The target is a transposase-like protein from Petrotoga sibirica.

Target sequence: MPKRRFTPEEKMNIVLEGLRGDIKKAEICRQYNIYPSDLQRWTDQFMNGGLEGLKANGNKPKEDPRIKELEDQVKKLEKTIVDLSIENQILKKKWTRPVRLS

Starting nanobody, numbered sequentially along the chain: EVQLVESGGGLVQAGGSLRLSCAASGSISGANFLGWYRQAPGKQRVVVASISKGGRTAYSNSVKGRFTISRDNAKNTVYLQMNSLKPEDTAVYYCWLVDSSRQAYWGQGTQVTVSS

Backbone model:
């Protein structure tokens, strides 16, 4: 949400200055009249997609199909872990309940 | 720490070609990104091209179709092939590198002058 529009090339130059570290990021933000959140967002976009990640509000490049498949597998495993964790908590409650005598 | 040394700049007539080289002091195979930027007299630095660790390239609109970035990990060298050069391409060209620790470096640059 900076006050003026920056081109992807300008954003990348600003990101590279921040990553070099010769100038504090707060000073970079003052120099270019941007918020720290703008610089952080552009840095993340750059690290995810280079110059292309900074274009047209970060249109994502086409991903390797193997990466997509692995991400889907991770999502399925995470869901399974959550489901199993819930069932484990239910079982723990049954096993830790006080035993009633007659 | 990585040192970068650019070479291949010079004077060329409009429509001509130049190939810039950037030699790195260490391995570039692990670098997240490499690229080139340029700075014309009295103007801000402008990123020209980038190439990712996986080989994906991107170009500024002003050079797309005319410039080609490439990397040779075995030689620790990044190239910029510049074709169909125009007087507005006159600038000092710097290569840059972002390592796996998100640290950026760039060299001292090489002058490219395109005459009419």
């Amino acid at each position: 949400m900076p006050k003026r529009r920056f081109t992807p090339e300008e954003k990348m130059n600003i990101v590279l200055e921040g990553l070099r570290g010769d100038i504090k990021k707060a000073e970079i933000c003052r120099q270019y009249n941007i918020y720290p959140s703008d610089l952080q967002r552009w840095t993340d976009q750059f690290m995810n997609g280079g110059l292309e990640g900074l274009k047209a509000n970060g249109n994502k490049p086409k991903e390797d199909p193997r990466i997509k498949e692995l991400e889907d597998q991770v999502k399925k495993l995470e869901k399974t872990i959550v489901d199993l964790s819930i069932e484990n908590q239910i079982l723990k409650k049954k096993w830790t309940r006080p035993v009633r005598l007659s | 720490e990585v040192q970068l040394v650019e070479s291949g700049g010079g004077l060329v007539q409009a429509g001509g070609s130049l190939r810039l080289s950037c030699a790195a002091s260490g391995s570039i195979s692990g670098a997240n990104f490499l690229g080139w930027y340029r700075q014309a007299p009295g103007k801000q630095r402008v990123v020209v091209a980038s190439i990712s660790k996986g080989g994906r390239t991107a170009y500024s609109n002003s050079v797309k179709g005319r410039f080609t970035i490439s990397r040779d990990n075995a030689k620790n060298t990044v190239y910029l092939q510049m074709n169909s050069l125009k007087p507005e391409d006159t600038a000092v060209y710097y290569c840059w590198l972002v390592d796996s620790s998100r640290q950026a470096y760039w060299g001292q640059g090489t002058q490219v002058t395109v005459s009419s």

All structures and binding outcomes described here come from computation rather than measurement.

## Trial 1: W96→Y/V98→F/A104→Q

The starting nanobody is the first template. In its CDR3, W96 packs against target M12, L16 and F46, and V98 against target L19, F46 and M47. A104 lies on target L19 and R20, with a backbone hydrogen bond to L19.

In this variant, the predicted interaction is weakened. No reliable pose emerges. The swaps may disturb a close hydrophobic fit, though their effects cannot be separated.

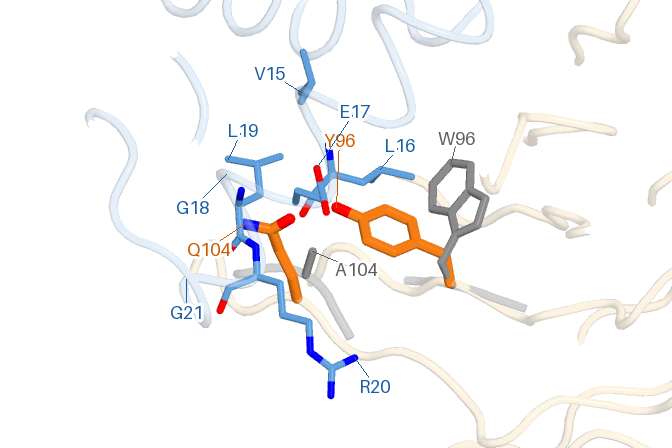
A104→Q and W96→Y near target L16, L19 and R20, with old side chains gray, new ones orange and target residues blue. In every panel, a dashed line is a polar contact in that particular model; the text counts only contacts that most of the models share.

## Trial 2: R102→L

R102, in CDR3, rests against target M47.

For this variant, we'd expect weaker binding than the template's. Its position on the target is uncertain. Leucine could suit a methionine neighbor, so arginine's reach or charge probably matters here.

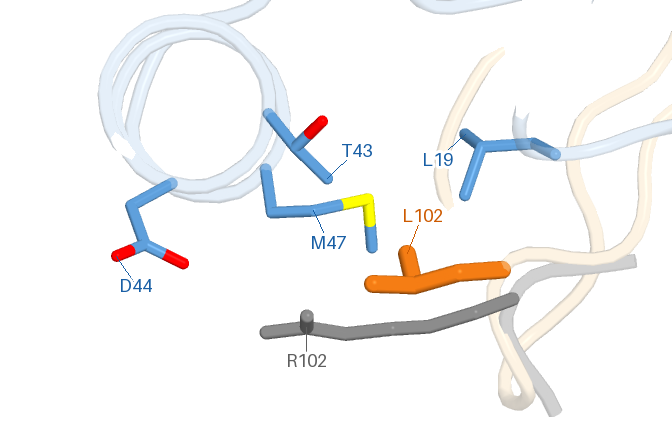
R102→L near target T43, D44 and M47.

## Trial 3: N32→K

N32, in CDR1, also lies against target M47.

Relative to the template, N32→K is predicted to bind better, and it becomes the new template. K32 still touches M47, while binder R45 now sits near the like charge of target R20. Lysine's long aliphatic stem may suit methionine, but the contacts offer no clear explanation.

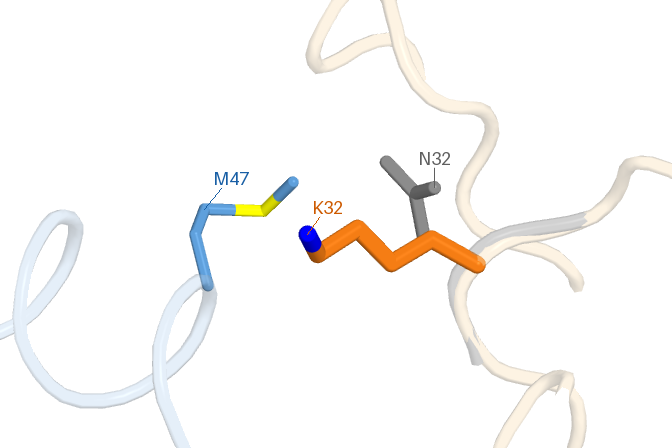
N32→K beside target M47.

## Trial 4: A104→Y

Binder A104 sits against target L19 and R20, its backbone hydrogen-bonded to L19.

The predicted verdict is that A104→Y strongly destabilizes binding. No dependable pose is found. Where two backbones approach this closely, there is probably little room for an aromatic ring.

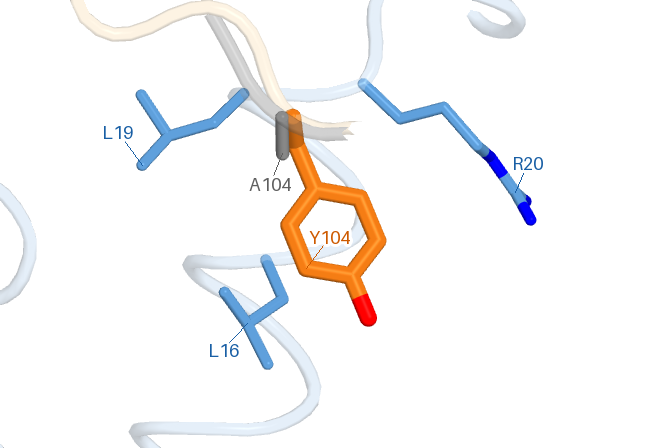
A104→Y near target L16, L19 and R20.

## Trial 5: S50→L

Binder S50, in CDR2, only grazes target M12.

With S50→L in place, the target is predicted to be engaged less well than by the template. The leucine packs against target M12, G50 and L51, so added contact does not guarantee a gain. It may crowd the target's backbone, where it cannot form a side-chain hydrogen bond.

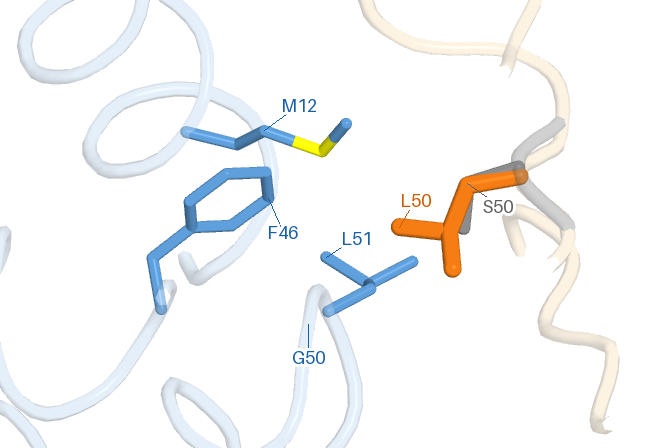
S50→L among target M12, G50 and L51.

## Trial 6: F33→Y/D99→Q/R102→Y

F33, in CDR1, covers target F46, M47, G49 and G50. Binder D99 brushes target M47, and R102 in this template both touches M47 and forms a salt bridge with target D44.

This variant looks like a large step backward in predicted binding. It has no well-defined pose. Tyrosine cannot replace the salt bridge, a plausible cost, although the other swaps may contribute.

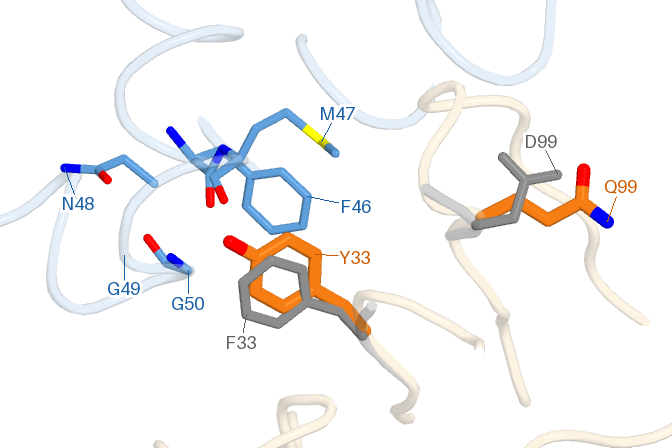
F33→Y and D99→Q near target F46, M47, G49 and G50.

## Trial 7: F33→D/W96→T/R102→T

Binder F33 and W96 both contact target F46, with W96 also reaching M12 and L16. Binder R102 pairs with target D44.

The computed interaction is greatly weakened, and the binder cannot be placed reliably. Shrinking all three side chains probably strips away hydrophobic packing and charge pairing together.

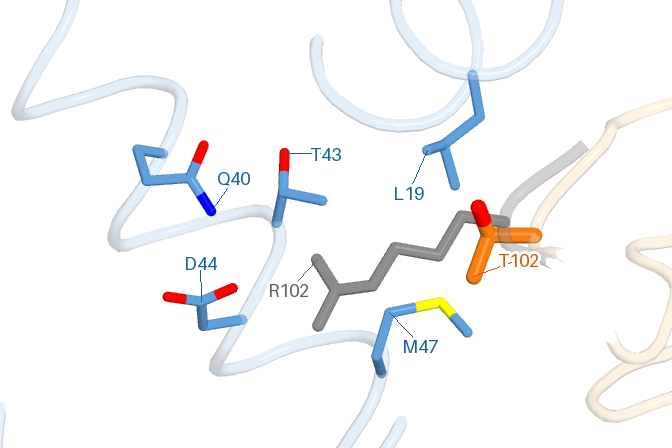
R102→T near target T43, D44 and M47.

## Trial 8: Q103→Y

Q103, in CDR3, hydrogen-bonds to the backbone of target L19 and R20.

Here we'd expect binding to be weaker than the template's. Y103 makes only glancing contact with L19. The rigid ring probably cannot present a polar group where glutamine's flexible amide did.

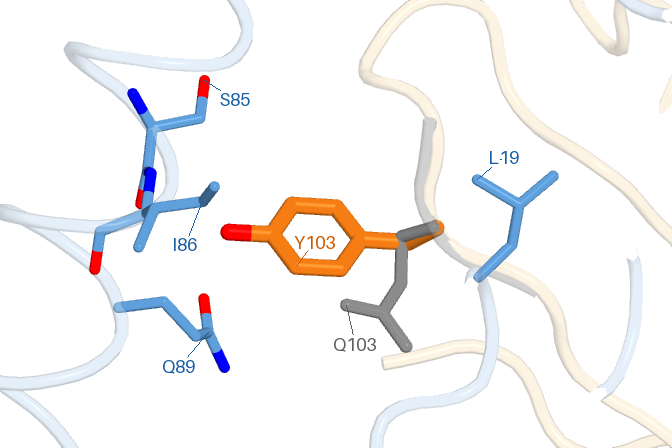
Q103→Y with target L19, S85, I86 and Q89.

## Trial 9: Y59→I/V98→A/R102→H

Y59, in CDR2, skims target L51. Binder V98 fits against target L19, F46 and M47, and R102 meets target D44 and M47.

Relative to the template, this variant is predicted to bind far worse. No trustworthy pose results. Alanine may leave a hydrophobic gap, and the shorter, mostly neutral histidine may lose the salt bridge, but neither swap is isolated.

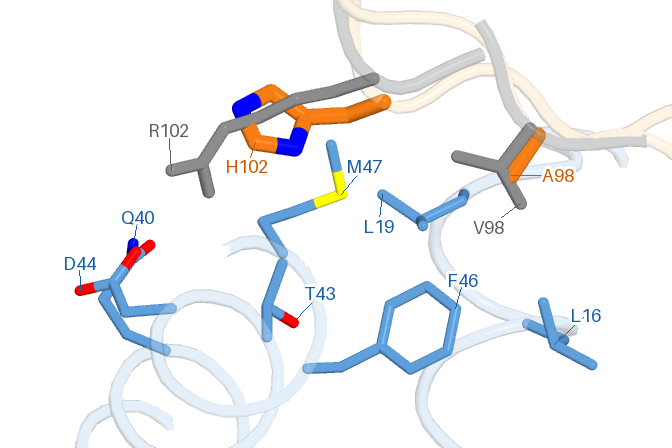
R102→H and V98→A near target L19, D44, F46 and M47.

## Trial 10: S50→F

Binder S50 has just a light contact with target M12.

The prediction classes S50→F as strongly destabilizing for binding. Unlike leucine, phenylalanine yields no credible pose. The series suggests a confined space that tolerates hydrophobic bulk poorly.

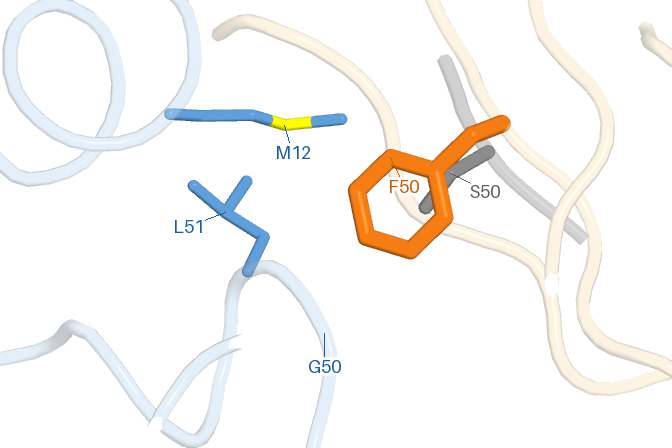
S50→F near target M12, G50 and L51.

## Trial 11: S50→T/W96→L/A104→P

Binder S50 lies at the edge of target M12, W96 spans target M12, L16 and F46, and A104 bonds to the backbone of target L19.

With these swaps in place, predicted engagement is far poorer than the template's. The pose is unresolved. Proline lacks a backbone NH and leucine covers less surface than tryptophan, and either could matter.

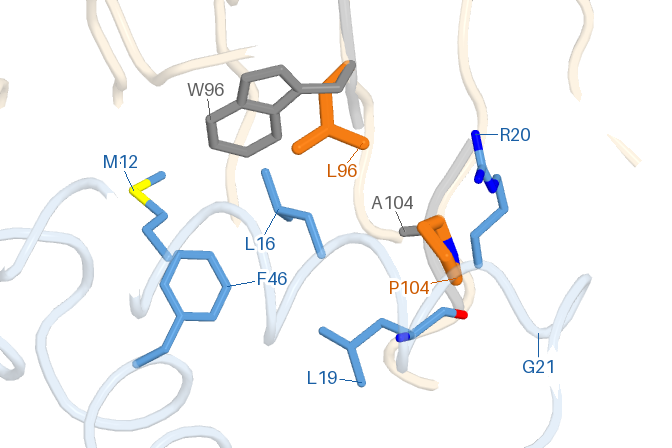
A104→P and W96→L near target M12, L16, L19, R20 and F46.

## Trial 12: A104→I

The small side chain of binder A104 is tucked against target L19 and R20.

In the prediction, A104→I looks like a major setback, with no settled pose. Isoleucine now joins tyrosine in faring badly as a lone swap, which points to size as the likely constraint.

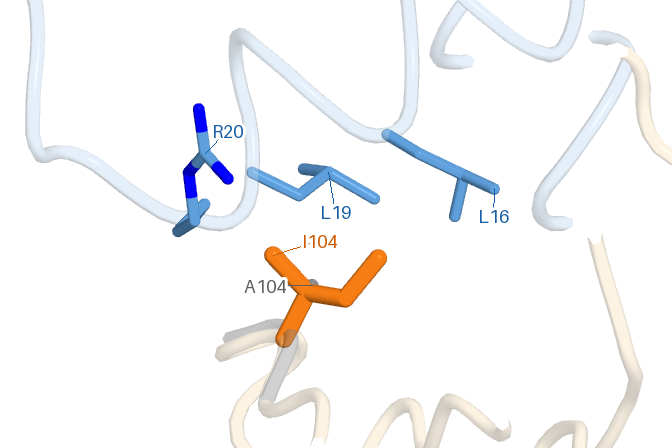
A104→I near target L16, L19 and R20.

## Trial 13: F33→Q/S50→N/K53→R

Binder F33 lies over target F46, M47, G49 and G50, while S50 hardly reaches target M12. K53, in CDR2, has no consistent partner.

In this variant, the predicted interaction is strengthened, and it becomes the template. Q33 keeps contact with target F46 and hydrogen-bonds to the backbone of F46 and M47. N50 packs against target M12 and G50 and bonds to the backbone of L51. R53 forms a salt bridge with target E71.

Elsewhere, binder N61 gains a backbone hydrogen bond to target E9, while Q103 and A104 lose their bonds to the target backbone. The new amides plausibly satisfy exposed backbone groups around the target's glycine loop, though the credit belongs to the three swaps jointly.

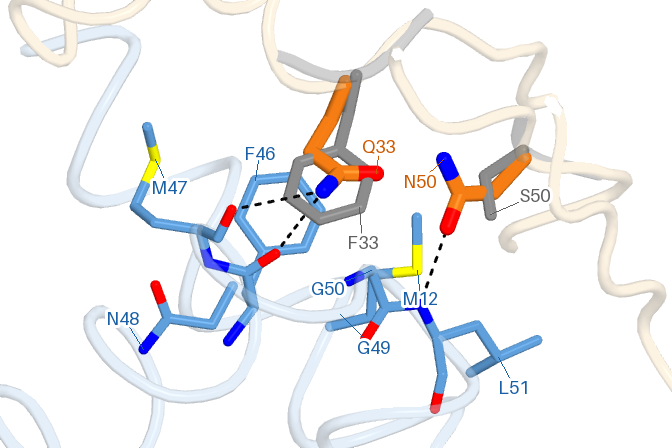
F33→Q and S50→N around target M12, F46, M47, G50 and L51.

## Trial 14: S29→T/Y59→F/D99→F

S29, in CDR1, makes no lasting target contact. Binder Y59 and D99 lightly touch target L51 and M47, respectively.

For this variant, we'd expect stronger binding than the template's, so all three swaps are carried forward. F59 still only brushes L51, and T29 and F99 have no regular partners. Binder Q33 gains packing on target M47 but loses its hydrogen bond to F46, and binder K32 leaves M47. These contacts do not account for the gain, which may be indirect.

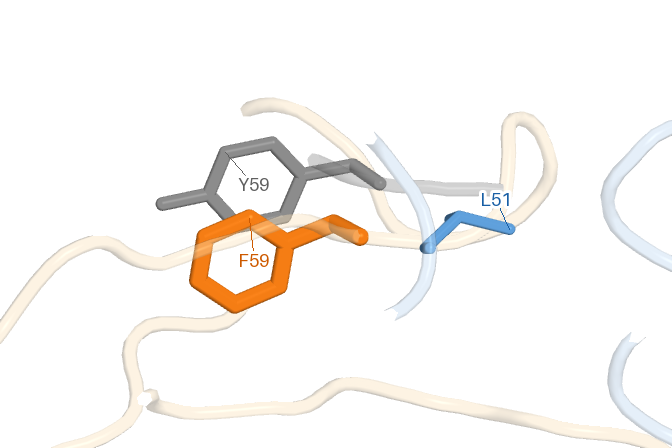
Y59→F beside target L51.

## Trial 15: Q33→Y/R53→G/A58→V

Binder Q33 packs against target F46, M47 and G50 and bonds to the M47 backbone. R53 has no persistent contact in this template, and A58, in CDR2, rests on target L51.

Relative to the template, this variant is expected to bind much worse. No convincing pose is obtained. Added bulk at binder positions 33 and 58, or a CDR2 loosened by glycine, could be responsible.

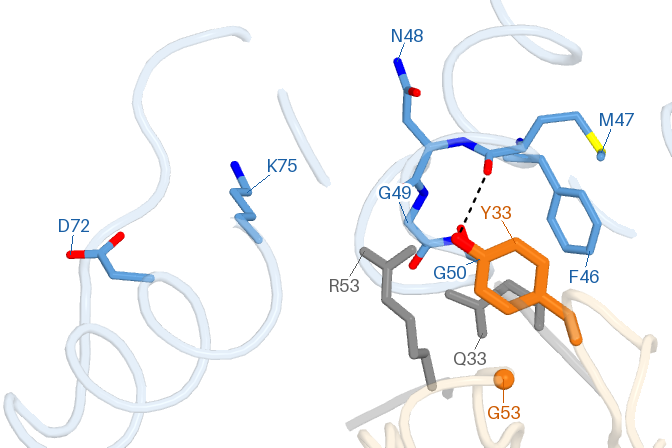
Q33→Y and R53→G with target F46, M47, G50, D72 and K75.

## Trial 16: Q33→Y

This swap alone replaces the binder amide that bonds to the backbone of target M47 and touches F46 and G50.

The computed verdict is destabilizing for binding, though less so than in trial 15. Y33 packs against target F46, M47, G49 and G50, and its hydrogen bonds go to the G49 and G50 backbone instead. Binder N50 loses contact with target G50, suggesting that the ring intrudes on its neighbor's fit.

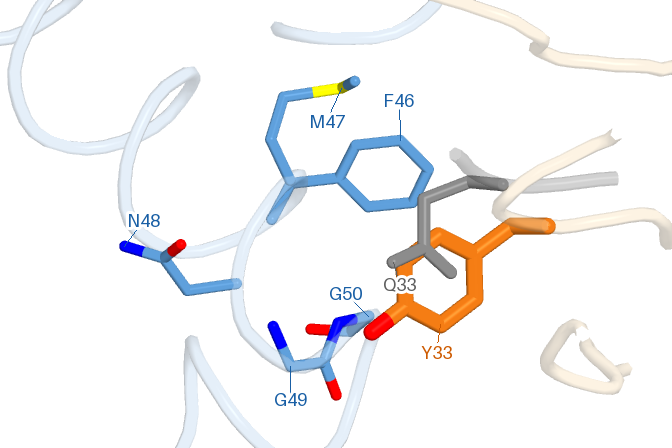
Q33→Y against target F46, M47, G49 and G50.

## Trial 17: Q33→F/N50→S/A58→S

Binder Q33 and N50 bond to the backbone of target M47 and L51, respectively, and A58 packs against L51.

With these swaps in place, the target is expected to be engaged far less well. F33 covers target F46, M47, G49 and G50, S50 scarcely meets M12, and S58 still touches L51. The amides' hydrogen bonds are gone. This supports their importance, although A58→S may add its own cost.

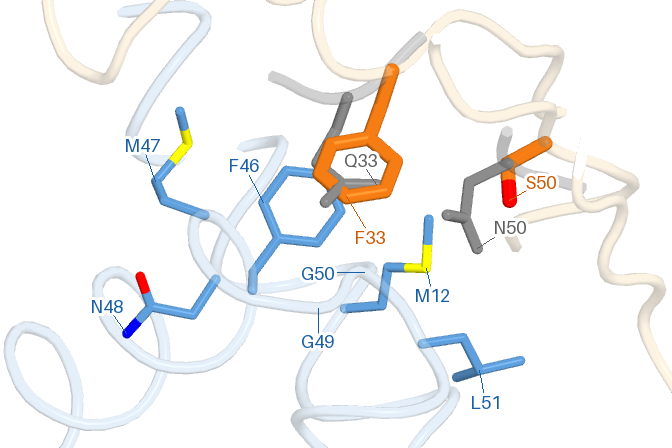
Q33→F and N50→S near target M12, F46, M47, G50 and L51.

## Trial 18: N50→L/R56→D/S100→D

Binder N50 contacts target M12 and G50 and bonds to the L51 backbone. R56, in CDR2, grazes target N48 and E63, and S100, in CDR3, grazes target M47.

This variant looks like a large step backward in modelled binding. The pose shifts. L50 retains the packing without the hydrogen bond, D56 has no stable partner, and D100 touches target K75 but lies near the like-charged E78. Binder Q33 also slips off target M47 and G50. Lost polar anchoring and charge repulsion may both contribute.

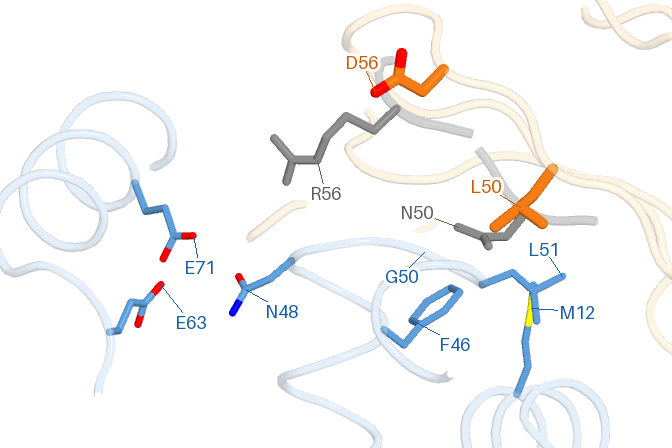
N50→L and R56→D with target M12, N48, G50, L51 and E63.

## The resulting design

The best design comes from trial 14 and carries S29→T/N32→K/F33→Q/S50→N/K53→R/Y59→F/D99→F. It is predicted to bind far better than the starting nanobody, with a confidently modelled interface.

Final sequence: EVQLVESGGGLVQAGGSLRLSCAASGSITGAKQLGWYRQAPGKQRVVVANISRGGRTAFSNSVKGRFTISRDNAKNTVYLQMNSLKPEDTAVYYCWLVFSSRQAYWGQGTQVTVSS

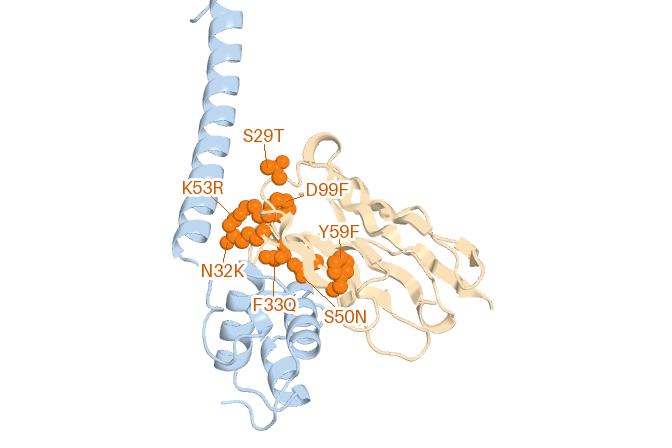
The final complex, with the target pale blue, the binder pale orange and side chains that differ from the start as orange spheres.

## What the target wants

The predictions favor a hydrophobic center on the target's helices. Binder W96 and V98 cover target M12, L16, L19, F46 and M47, supported by binder V47 on M12, W106 on L16, L19 and R20, and A58 on L51. Every variant altering W96, V98 or A58 fares worse, though always alongside other swaps.

Beside this center, the predictions favor amides that reach the target's backbone: glutamine at binder position 33 for M47, and asparagine at position 50 for L51. At the rim, binder Y37 hydrogen-bonds to target R20 and the N61 backbone to target E9. Single swaps on earlier templates also favor lysine at binder position 32, arginine at 102, glutamine at 103 and a small alanine at 104, although none is a main contact in the final pose.

The predictions argue against hydrophobic bulk at binder positions 50 and 104, against trading Q33 for an aromatic ring, and, more tentatively, against acidic residues at 56 and 100. Here they favor a close fit with well-placed hydrogen bonds over simply covering more of the target.